# Mutating a minibinder against an archaeal nucleotidyltransferase

The target was a polymerase beta nucleotidyltransferase domain-containing protein from the DPANN group. All structures and binding effects described here were computed, and none was measured in a laboratory.

Target sequence: MDNLLKLVWVLGKNIKTSLPIRQLARDAEVPYATAYRTIEKNKNVFKIIKKGNIKLCSLNLEDSITKNYLILAERQQSDFFLEKNPQLNILKKELPKEDYACVLFGSRAEEEQRKKSDIDLCIINRNGAKNVKFSKYELLFKVDINPIYLAKKEFKIMLKEKEQNLAKEIIKKHIILYGEEYFWNIIFKNGI

Starting design: SEKAKRVISILLLARRLILRPLQRAHERGEMSESQARRASYYVDALVARPILFVLEEDEKERQ

The predicted pose of the binder on its target:
């Protein structure tokens, strides 16, 4: 996996925050020296702010290229995850090519990958319609799929709320099966 | 508008009143953590819909 995109992925979990470079490197599973050099070479994507003796790194949200790197990082993570999850890769390939995002979250998206756990999906589209059905996949693979359909505007409202909710959980930990650009267009515009 | 803010506050209160029994059921061992979390996801979606409606109606009245 590309080390620049690993760093972007970690920062993308909270695009308005910063992390100490040592912590960022640990979380991205990138050697510290490599992480430091990658950040220094890509100041169009990264900002460094010195606070006392600690160097903090954040995303450069004023450069529009940063959104494109977030989309690429998302795709890299999704591809890496799906290589280890072939049933979900089959599900991904059957998703219709339309304007929406299909986002895996919950236990399957977390590090604890139990067999027979439910598949929690969030479908984000223009009006919250049930445009994707999963009954055929459920029967074929004998798994339960729990889809939640949200309109784009509903997802945006949930992101702006003060209290913890589904949308904030999804931002924190997820794998995008389809529609990485659709997803990040929502997040980048709303979060800026 | 003040009317819209009041309605949204009521909707968020209703959300908390629905979620509280789910949390208590989990604490009593009647519901697993994953079951309680999944139920809360559906509650979040249900509350977001009327909040969006209220905000859109408020926007129309201001135009």
């Amino acid at each position: 996996m590309d080390n620049l995109l690993k760093l972007v992925w970690v920062l993308g979990k909270n695009i308005k925050t910063s992390l100490p470079i040592r912590q960022l490197a640990r979380d991205a599973e990138v050697p510290y020296a490599t992480a430091y050099r990658t950040i220094e070479k890509n100041k169009n994507v990264f900002k460094i702010i010195k606070k006392g003796n600690i160097k903090l790194c954040s995303l450069n949200l004023e450069d529009s290229i940063t959104k494109n790197y977030l989309i690429l990082a998302e795709r890299q993570q999704s591809d890496f995850f799906l290589e280890k999850n072939p049933q979900l890769n089959i599900l991904k390939k059957e998703l219709p090519k339309e304007d929406y995002a299909c986002v895996l979250f919950g236990s399957r998206a977390e590090e604890e990958q139990r067999k027979k756990s439910d598949i929690d999906l969030c479908i984000i589209n223009r009006n919250g319609a049930k445009n994707v059905k999963f009954s055929k996949y459920e029967l074929l693979f004998k798994v339960d799929i729990n889809p939640i359909y949200l309109a784009k505007k509903e997802f945006k409202i949930m992101l702006k709320e003060k209290e913890q909710n589904l949308a904030k959980e999804i931002i924190k930990k997820h794998i995008i099966l389809y529609g990485e650009e659709y997803f990040w267009n929502i997040i980048f515009k709303n979060g800026i | 508008s003040e009317k819209a803010k009041r309605v949204i506050s009521i909707l968020l209160l209703a959300r908390r009143l629905i979620l509280r029994p789910l949390q208590r059921a989990h604490e009593r061992g009647e519901m697993s953590e994953s079951q309680a979390r999944r139920a809360s996801y559906y509650v979040d979606a249900l509350v977001a819909r009327p909040i969006l409606f209220v905000l859109e109606e408020d926007e129309k009245e201001r135009q």

The 63-residue minibinder sat on the target mainly through its second helix. At one end of the interface, binder Arg37 formed salt bridges with target Glu110 and Glu169, and binder Arg38 with target Asp118 and Asp120. In the middle, binder Tyr41 lay against target Phe105, Ile148, Leu166 and Glu169. Farther along, binder Ile51, Leu52 and Leu55 gathered around target Ile157. From the first helix, binder Arg15 reached Glu163 in a target loop.

Each candidate was made from, and compared with, the best design so far. All mutations are in the binder.

## 1. R38Y

R38Y was predicted to be severely damaging. Arg38, in the second helix, had paired with target Asp118 and Asp120 and rested against Asn146. With tyrosine, the binder could not be placed reliably. A neutral ring probably cannot replace a positive charge between these carboxylates.

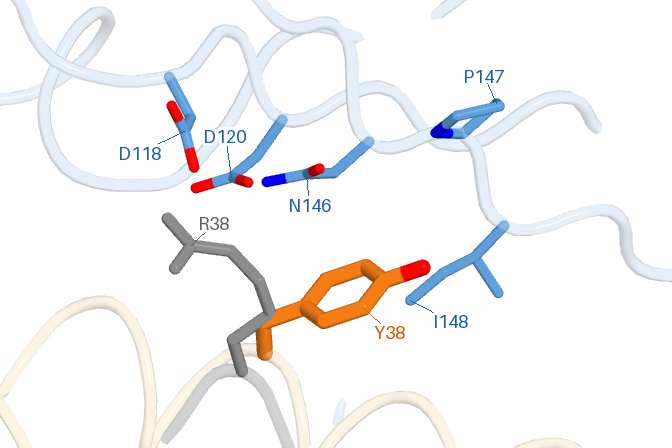
R38Y near target Asp118, Asp120 and Asn146, with the old side chain gray, the new one orange and target residues blue. These views use one predicted model apiece and draw its polar contacts as dashes; some don't hold up in repeat predictions, and the text doesn't count them.

## 2. R38Y+Y42W

Predicted binding was weaker with R38Y+Y42W. The Arg38 salt bridges were again removed, while a larger ring replaced Tyr42, which had leaned on target Ile148. The setback was smaller than with R38Y alone, but the binding position remained too uncertain to say what tryptophan contributed.

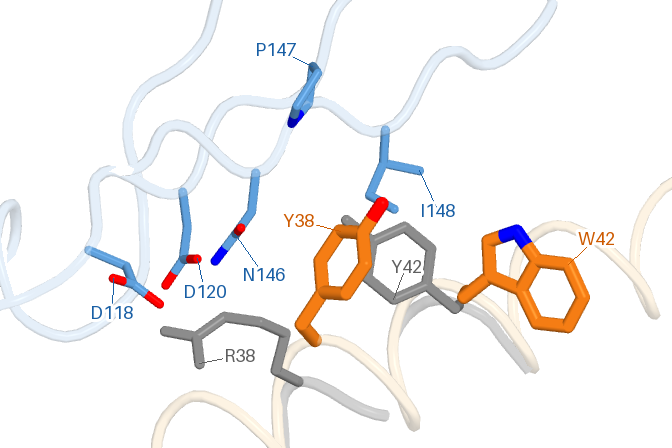
R38Y+Y42W beside target Asp118, Asp120 and Ile148.

## 3. R38M+A45L

R38M+A45L was predicted to diminish binding. Methionine kept a flexible chain at position 38 but no charge, and leucine enlarged Ala45, which had grazed target Ile148 and Leu150. No dependable arrangement emerged, and either mutation could have been responsible.

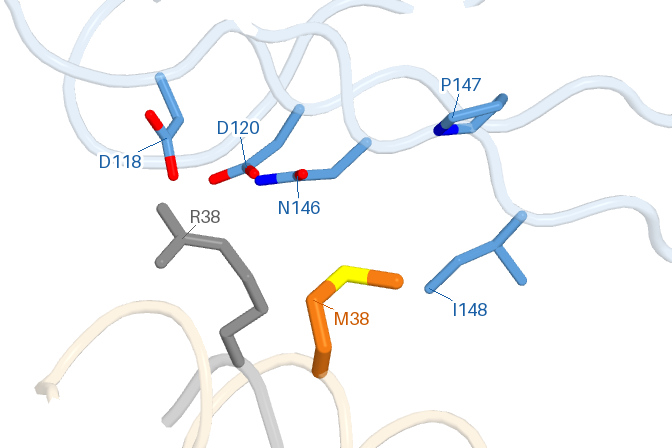
R38M with target Asp118, Asp120 and Asn146.

## 4. Y42R

Y42R was predicted to strengthen binding. Where tyrosine had pressed against target Ile148, arginine only brushed Asn146, Pro147 and Ile148. Binder Arg49 also lost its hydrogen bond to the target Tyr149 backbone, and binder Leu52 its contact with Glu154. These contacts do not explain the gain, although extra positive charge may suit this acidic site. Y42R was carried forward.

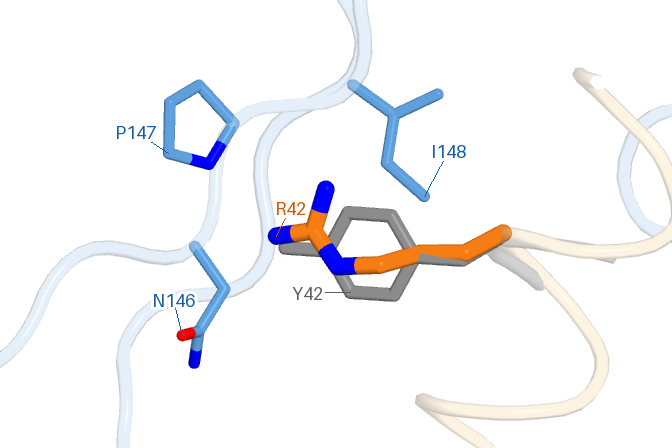
Y42R next to target Asn146, Pro147 and Ile148.

## 5. R62Q

R62Q was predicted to be harmless. Neither residue, at the tail of the second helix, made lasting contact with the target, so the charge there seemed dispensable. The mutation was not kept.

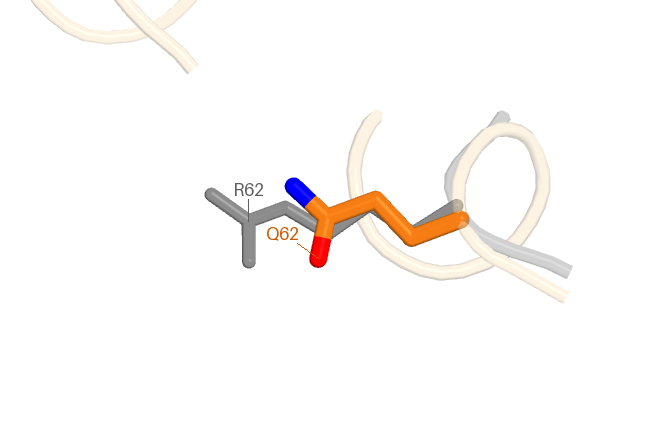
R62Q, with no target residue near enough to be drawn.

## 6. L12R+Y41M

L12R+Y41M was predicted to weaken binding sharply. Leu12, in the first helix, had only skimmed target Glu161, whereas Tyr41 had nestled among target Phe105, Ile148, Leu166 and Glu169. The new complex could not be modelled with confidence. Losing the ring was the likelier cause, though the mutations were not separated.

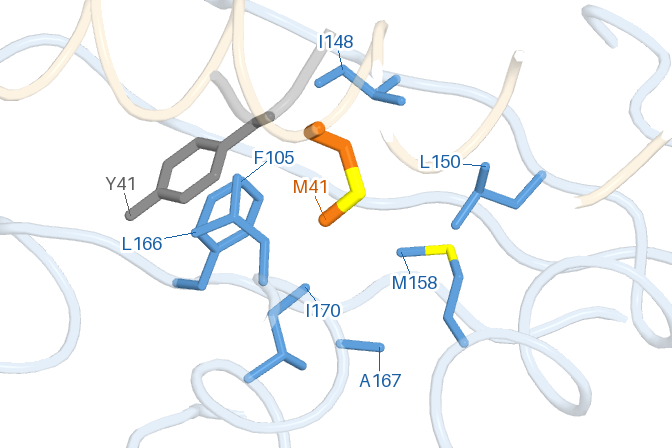
Y41M among target Phe105, Ile148 and Leu166.

## 7. R15A

R15A was predicted to be harmful. In the best design so far, Arg15 formed salt bridges with target Glu161 and Glu163. Alanine, short and uncharged, made no steady contact, suggesting that the arginine tethered the first helix to this acidic loop.

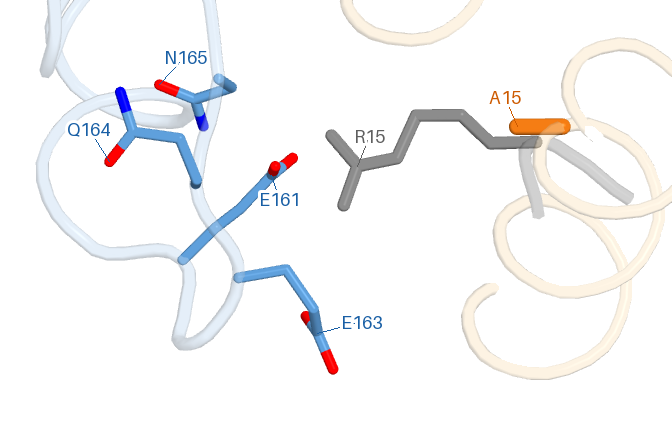
R15A facing target Glu161 and Glu163.

## 8. A45M

Predicted binding was much weaker with A45M. Alanine had sat lightly against target Ile148 and Leu150, and methionine left the binder without a reliable placement. Although these strand residues are hydrophobic, there was probably too little room for a long side chain. That would also fit the earlier candidate containing A45L.

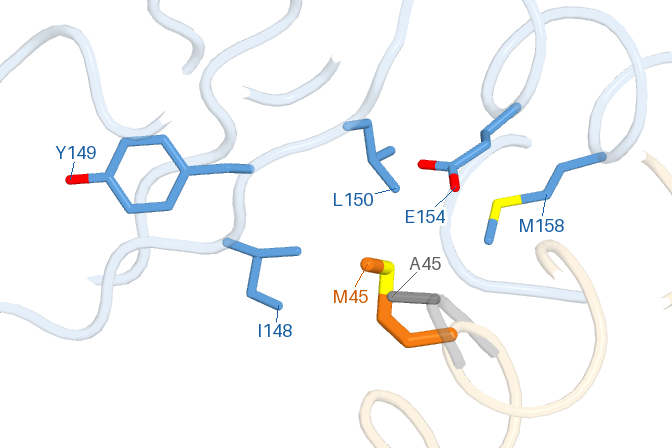
A45M beside target Ile148, Tyr149 and Leu150.

## 9. D44E+L52F

D44E+L52F was predicted to be highly damaging. Asp44 had tucked against target Asn165 and Leu166, hydrogen-bonding to the Leu166 backbone, while Leu52 had lain against target Lys153 and Ile157. With both enlarged, no trustworthy complex was obtained. Glutamate may have overshot the backbone, or phenylalanine may have crowded the target helix.

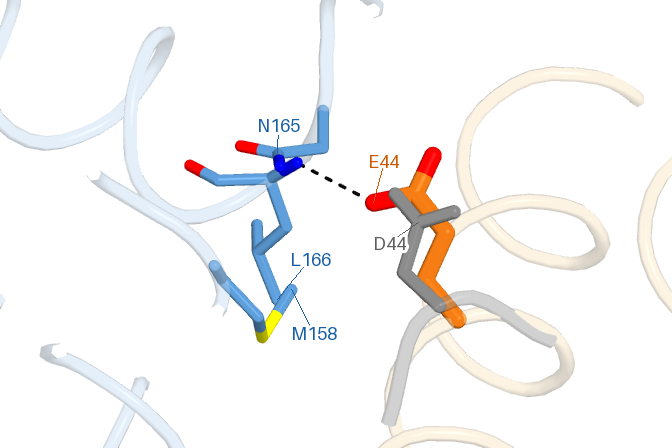
D44E near target Met158, Asn165 and Leu166.

## 10. R49H

R49H was predicted to be tolerated, with little change in binding. The salt bridge from position 49 to target Glu154 became a hydrogen bond, and binder Leu52 regained contact with that glutamate. A polar partner appeared sufficient here. The best design so far kept Arg49.

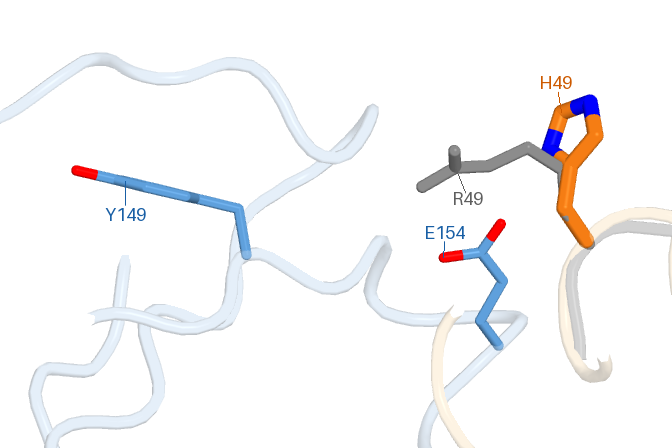
R49H with target Tyr149 and Glu154.

## 11. Y41E

Y41E was predicted to diminish binding greatly. The ring that had covered target Phe105, Ile148 and Leu166 was gone, and the binder's position became uncertain. Glutamate likely suited this spot poorly, bringing negative charge into a partly hydrophobic pocket bordered by target Glu169.

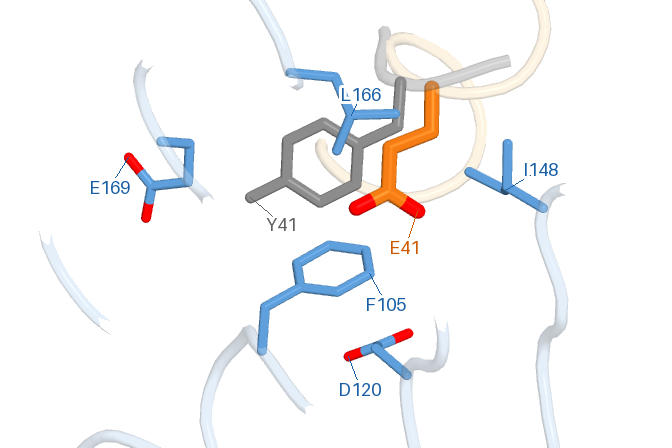
Y41E laid onto the earlier design's pose, with target Phe105, Ile148, Leu166 and Glu169.

## 12. R15Y

R15Y was predicted to be very harmful. The salt bridges to target Glu161 and Glu163 gave way to glancing contact with Gln164 and Asn165. A new hydrogen bond from binder Arg42 to the target Pro147 backbone did not compensate. As with alanine, the missing charge probably mattered, and the ring may also have fitted awkwardly.

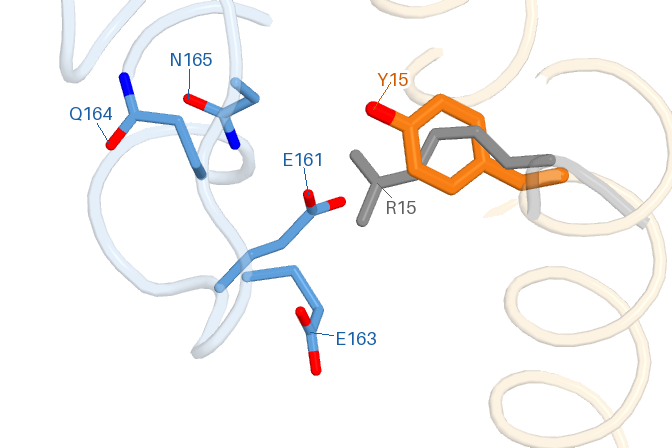
R15Y beside target Glu161, Glu163, Gln164 and Asn165.

## 13. R49H+L52A

R49H+L52A was predicted to weaken binding. His49 again hydrogen-bonded to target Glu154. Ala52, however, only grazed Glu154 and Ile157, where leucine had sat firmly against Lys153 and Ile157. Binder Arg15 also lost its salt bridge to target Glu161. Since R49H alone was tolerated, L52A was the probable cause, likely through lost hydrophobic contact.

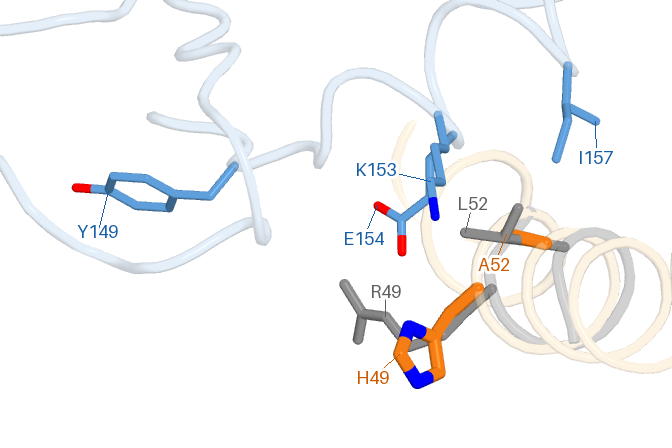
R49H+L52A near target Lys153, Glu154 and Ile157.

## 14. R16Y+L55F

Predicted binding was weaker with R16Y+L55F. Arg16, in the first helix, had formed a salt bridge with target Glu163, while tyrosine found no stable partner. Phe55 touched target Ile157 as leucine had. The lost charge pair was the more evident explanation, but neither mutation was tried alone.

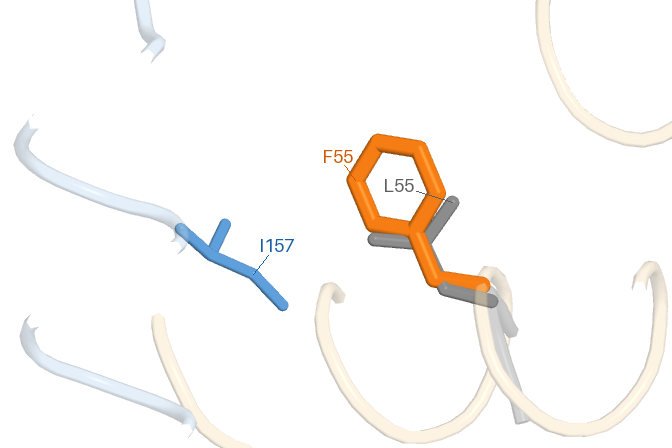
L55F with target Ile157.

## 15. K5R+L12Q

K5R+L12Q was predicted to be roughly neutral. Position 5 stayed clear of the target. Gln12 turned a faint contact with target Glu161 into a hydrogen bond, but binder Arg15 lost its salt bridge to that residue, and binder Ile51 slipped off target Ile157. Meanwhile, binder Arg15 and Arg42 gained hydrogen bonds to the target backbone, and binder Leu52 reached Glu154. Gains and losses apparently balanced, and neither mutation was kept.

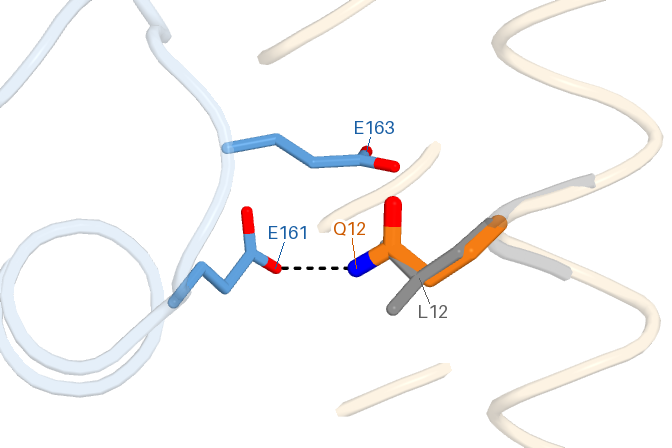
L12Q near target Glu161 and Glu163.

## 16. R42L

R42L was predicted to diminish binding substantially. Leucine settled against target Ile148 more firmly than arginine had, while binder Arg38 lost some of its close contact with target Asp118. Both leucine and tyrosine had now engaged Ile148 yet fared worse than arginine, suggesting that charge or polar reach mattered more here than hydrophobic contact.

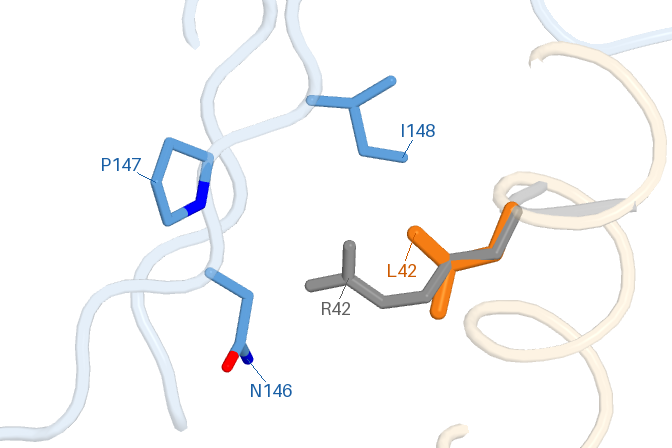
R42L next to target Asn146, Pro147 and Ile148.

## 17. Y41W

Y41W was predicted to be advantageous. Tryptophan retained the contacts with target Phe105, Leu166 and Glu169, gave up Ile148, and extended to Gly106 and Asp120. It also hydrogen-bonded to Glu169, as tyrosine had in the starting design. The broader ring probably filled the pocket better while offering a hydrogen-bond donor at its acidic rim. Y41W joined Y42R in the best design so far.

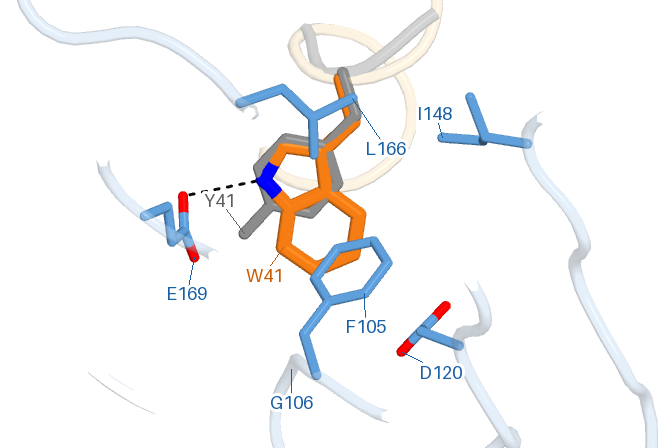
Y41W among target Phe105, Gly106, Asp120, Leu166 and Glu169.

## 18. I10A+P21A

I10A+P21A was predicted to boost binding. Neither first-helix position had steady contact with the target before or after, but binder Leu12 now rested against target Glu161, and binder Arg16 against Glu163. Alanine favors helices and proline disrupts them, so the helix may have settled better against the target loop. The two contributions were not separated, and both mutations were kept.

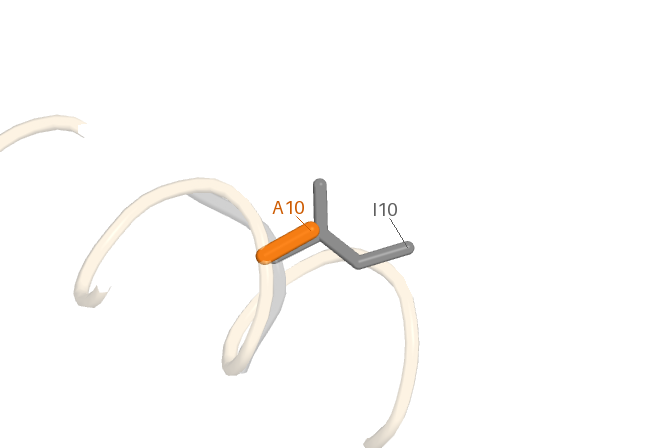
I10A, with no target residue near enough to be drawn.

## The best design

The best design overall carried I10A+P21A+Y41W+Y42R. Its predicted binding was much stronger than that of the starting design, and its interface was modelled with confidence. In this complex, binder Arg42 touched target Ile148 and hydrogen-bonded to the Pro147 backbone.

Final design: SEKAKRVISALLLARRLILRALQRAHERGEMSESQARRASWRVDALVARPILFVLEEDEKERQ

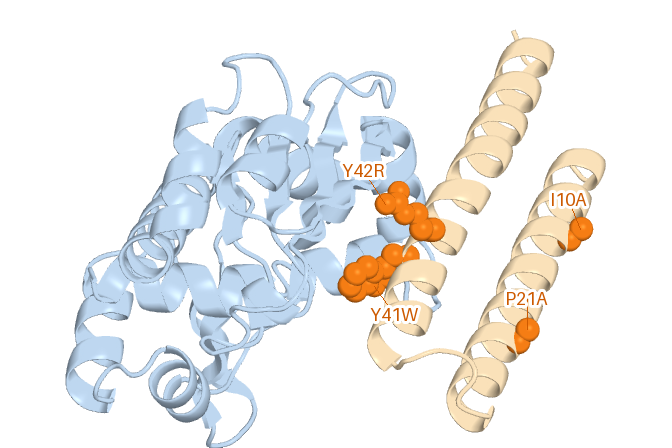
The whole final complex, with the target pale blue, the binder pale orange and side chains that differ from the start as orange spheres.

## What this target wants from a binder

The predictions favor a large aromatic anchor flanked by positive charge. Binder position 41 did best with tryptophan, lying against target Phe105 and Leu166 and hydrogen-bonding to Glu169. Arginine was favored at 38 for target Asp118 and Asp120, at 15 and probably 16 for the Glu163 loop, and at 42 beside Pro147. Binder Arg37 and Glu56 also formed salt bridges but were never varied.

Along the second helix, the models favor a small residue at 45 and leucine-sized hydrophobic bulk at 52, near target Ile157. Position 49 accepted arginine or histidine as a partner for target Glu154. Asp44, which bonds to the target backbone, is prudent to keep, although it was changed only alongside another residue. Away from the interface, alanines at 10 and 21 were favored as a pair.

The predictions argue against uncharged replacements at 15, 38 or 42, an acid at 41, a long side chain at 45, and trimming 52 to alanine.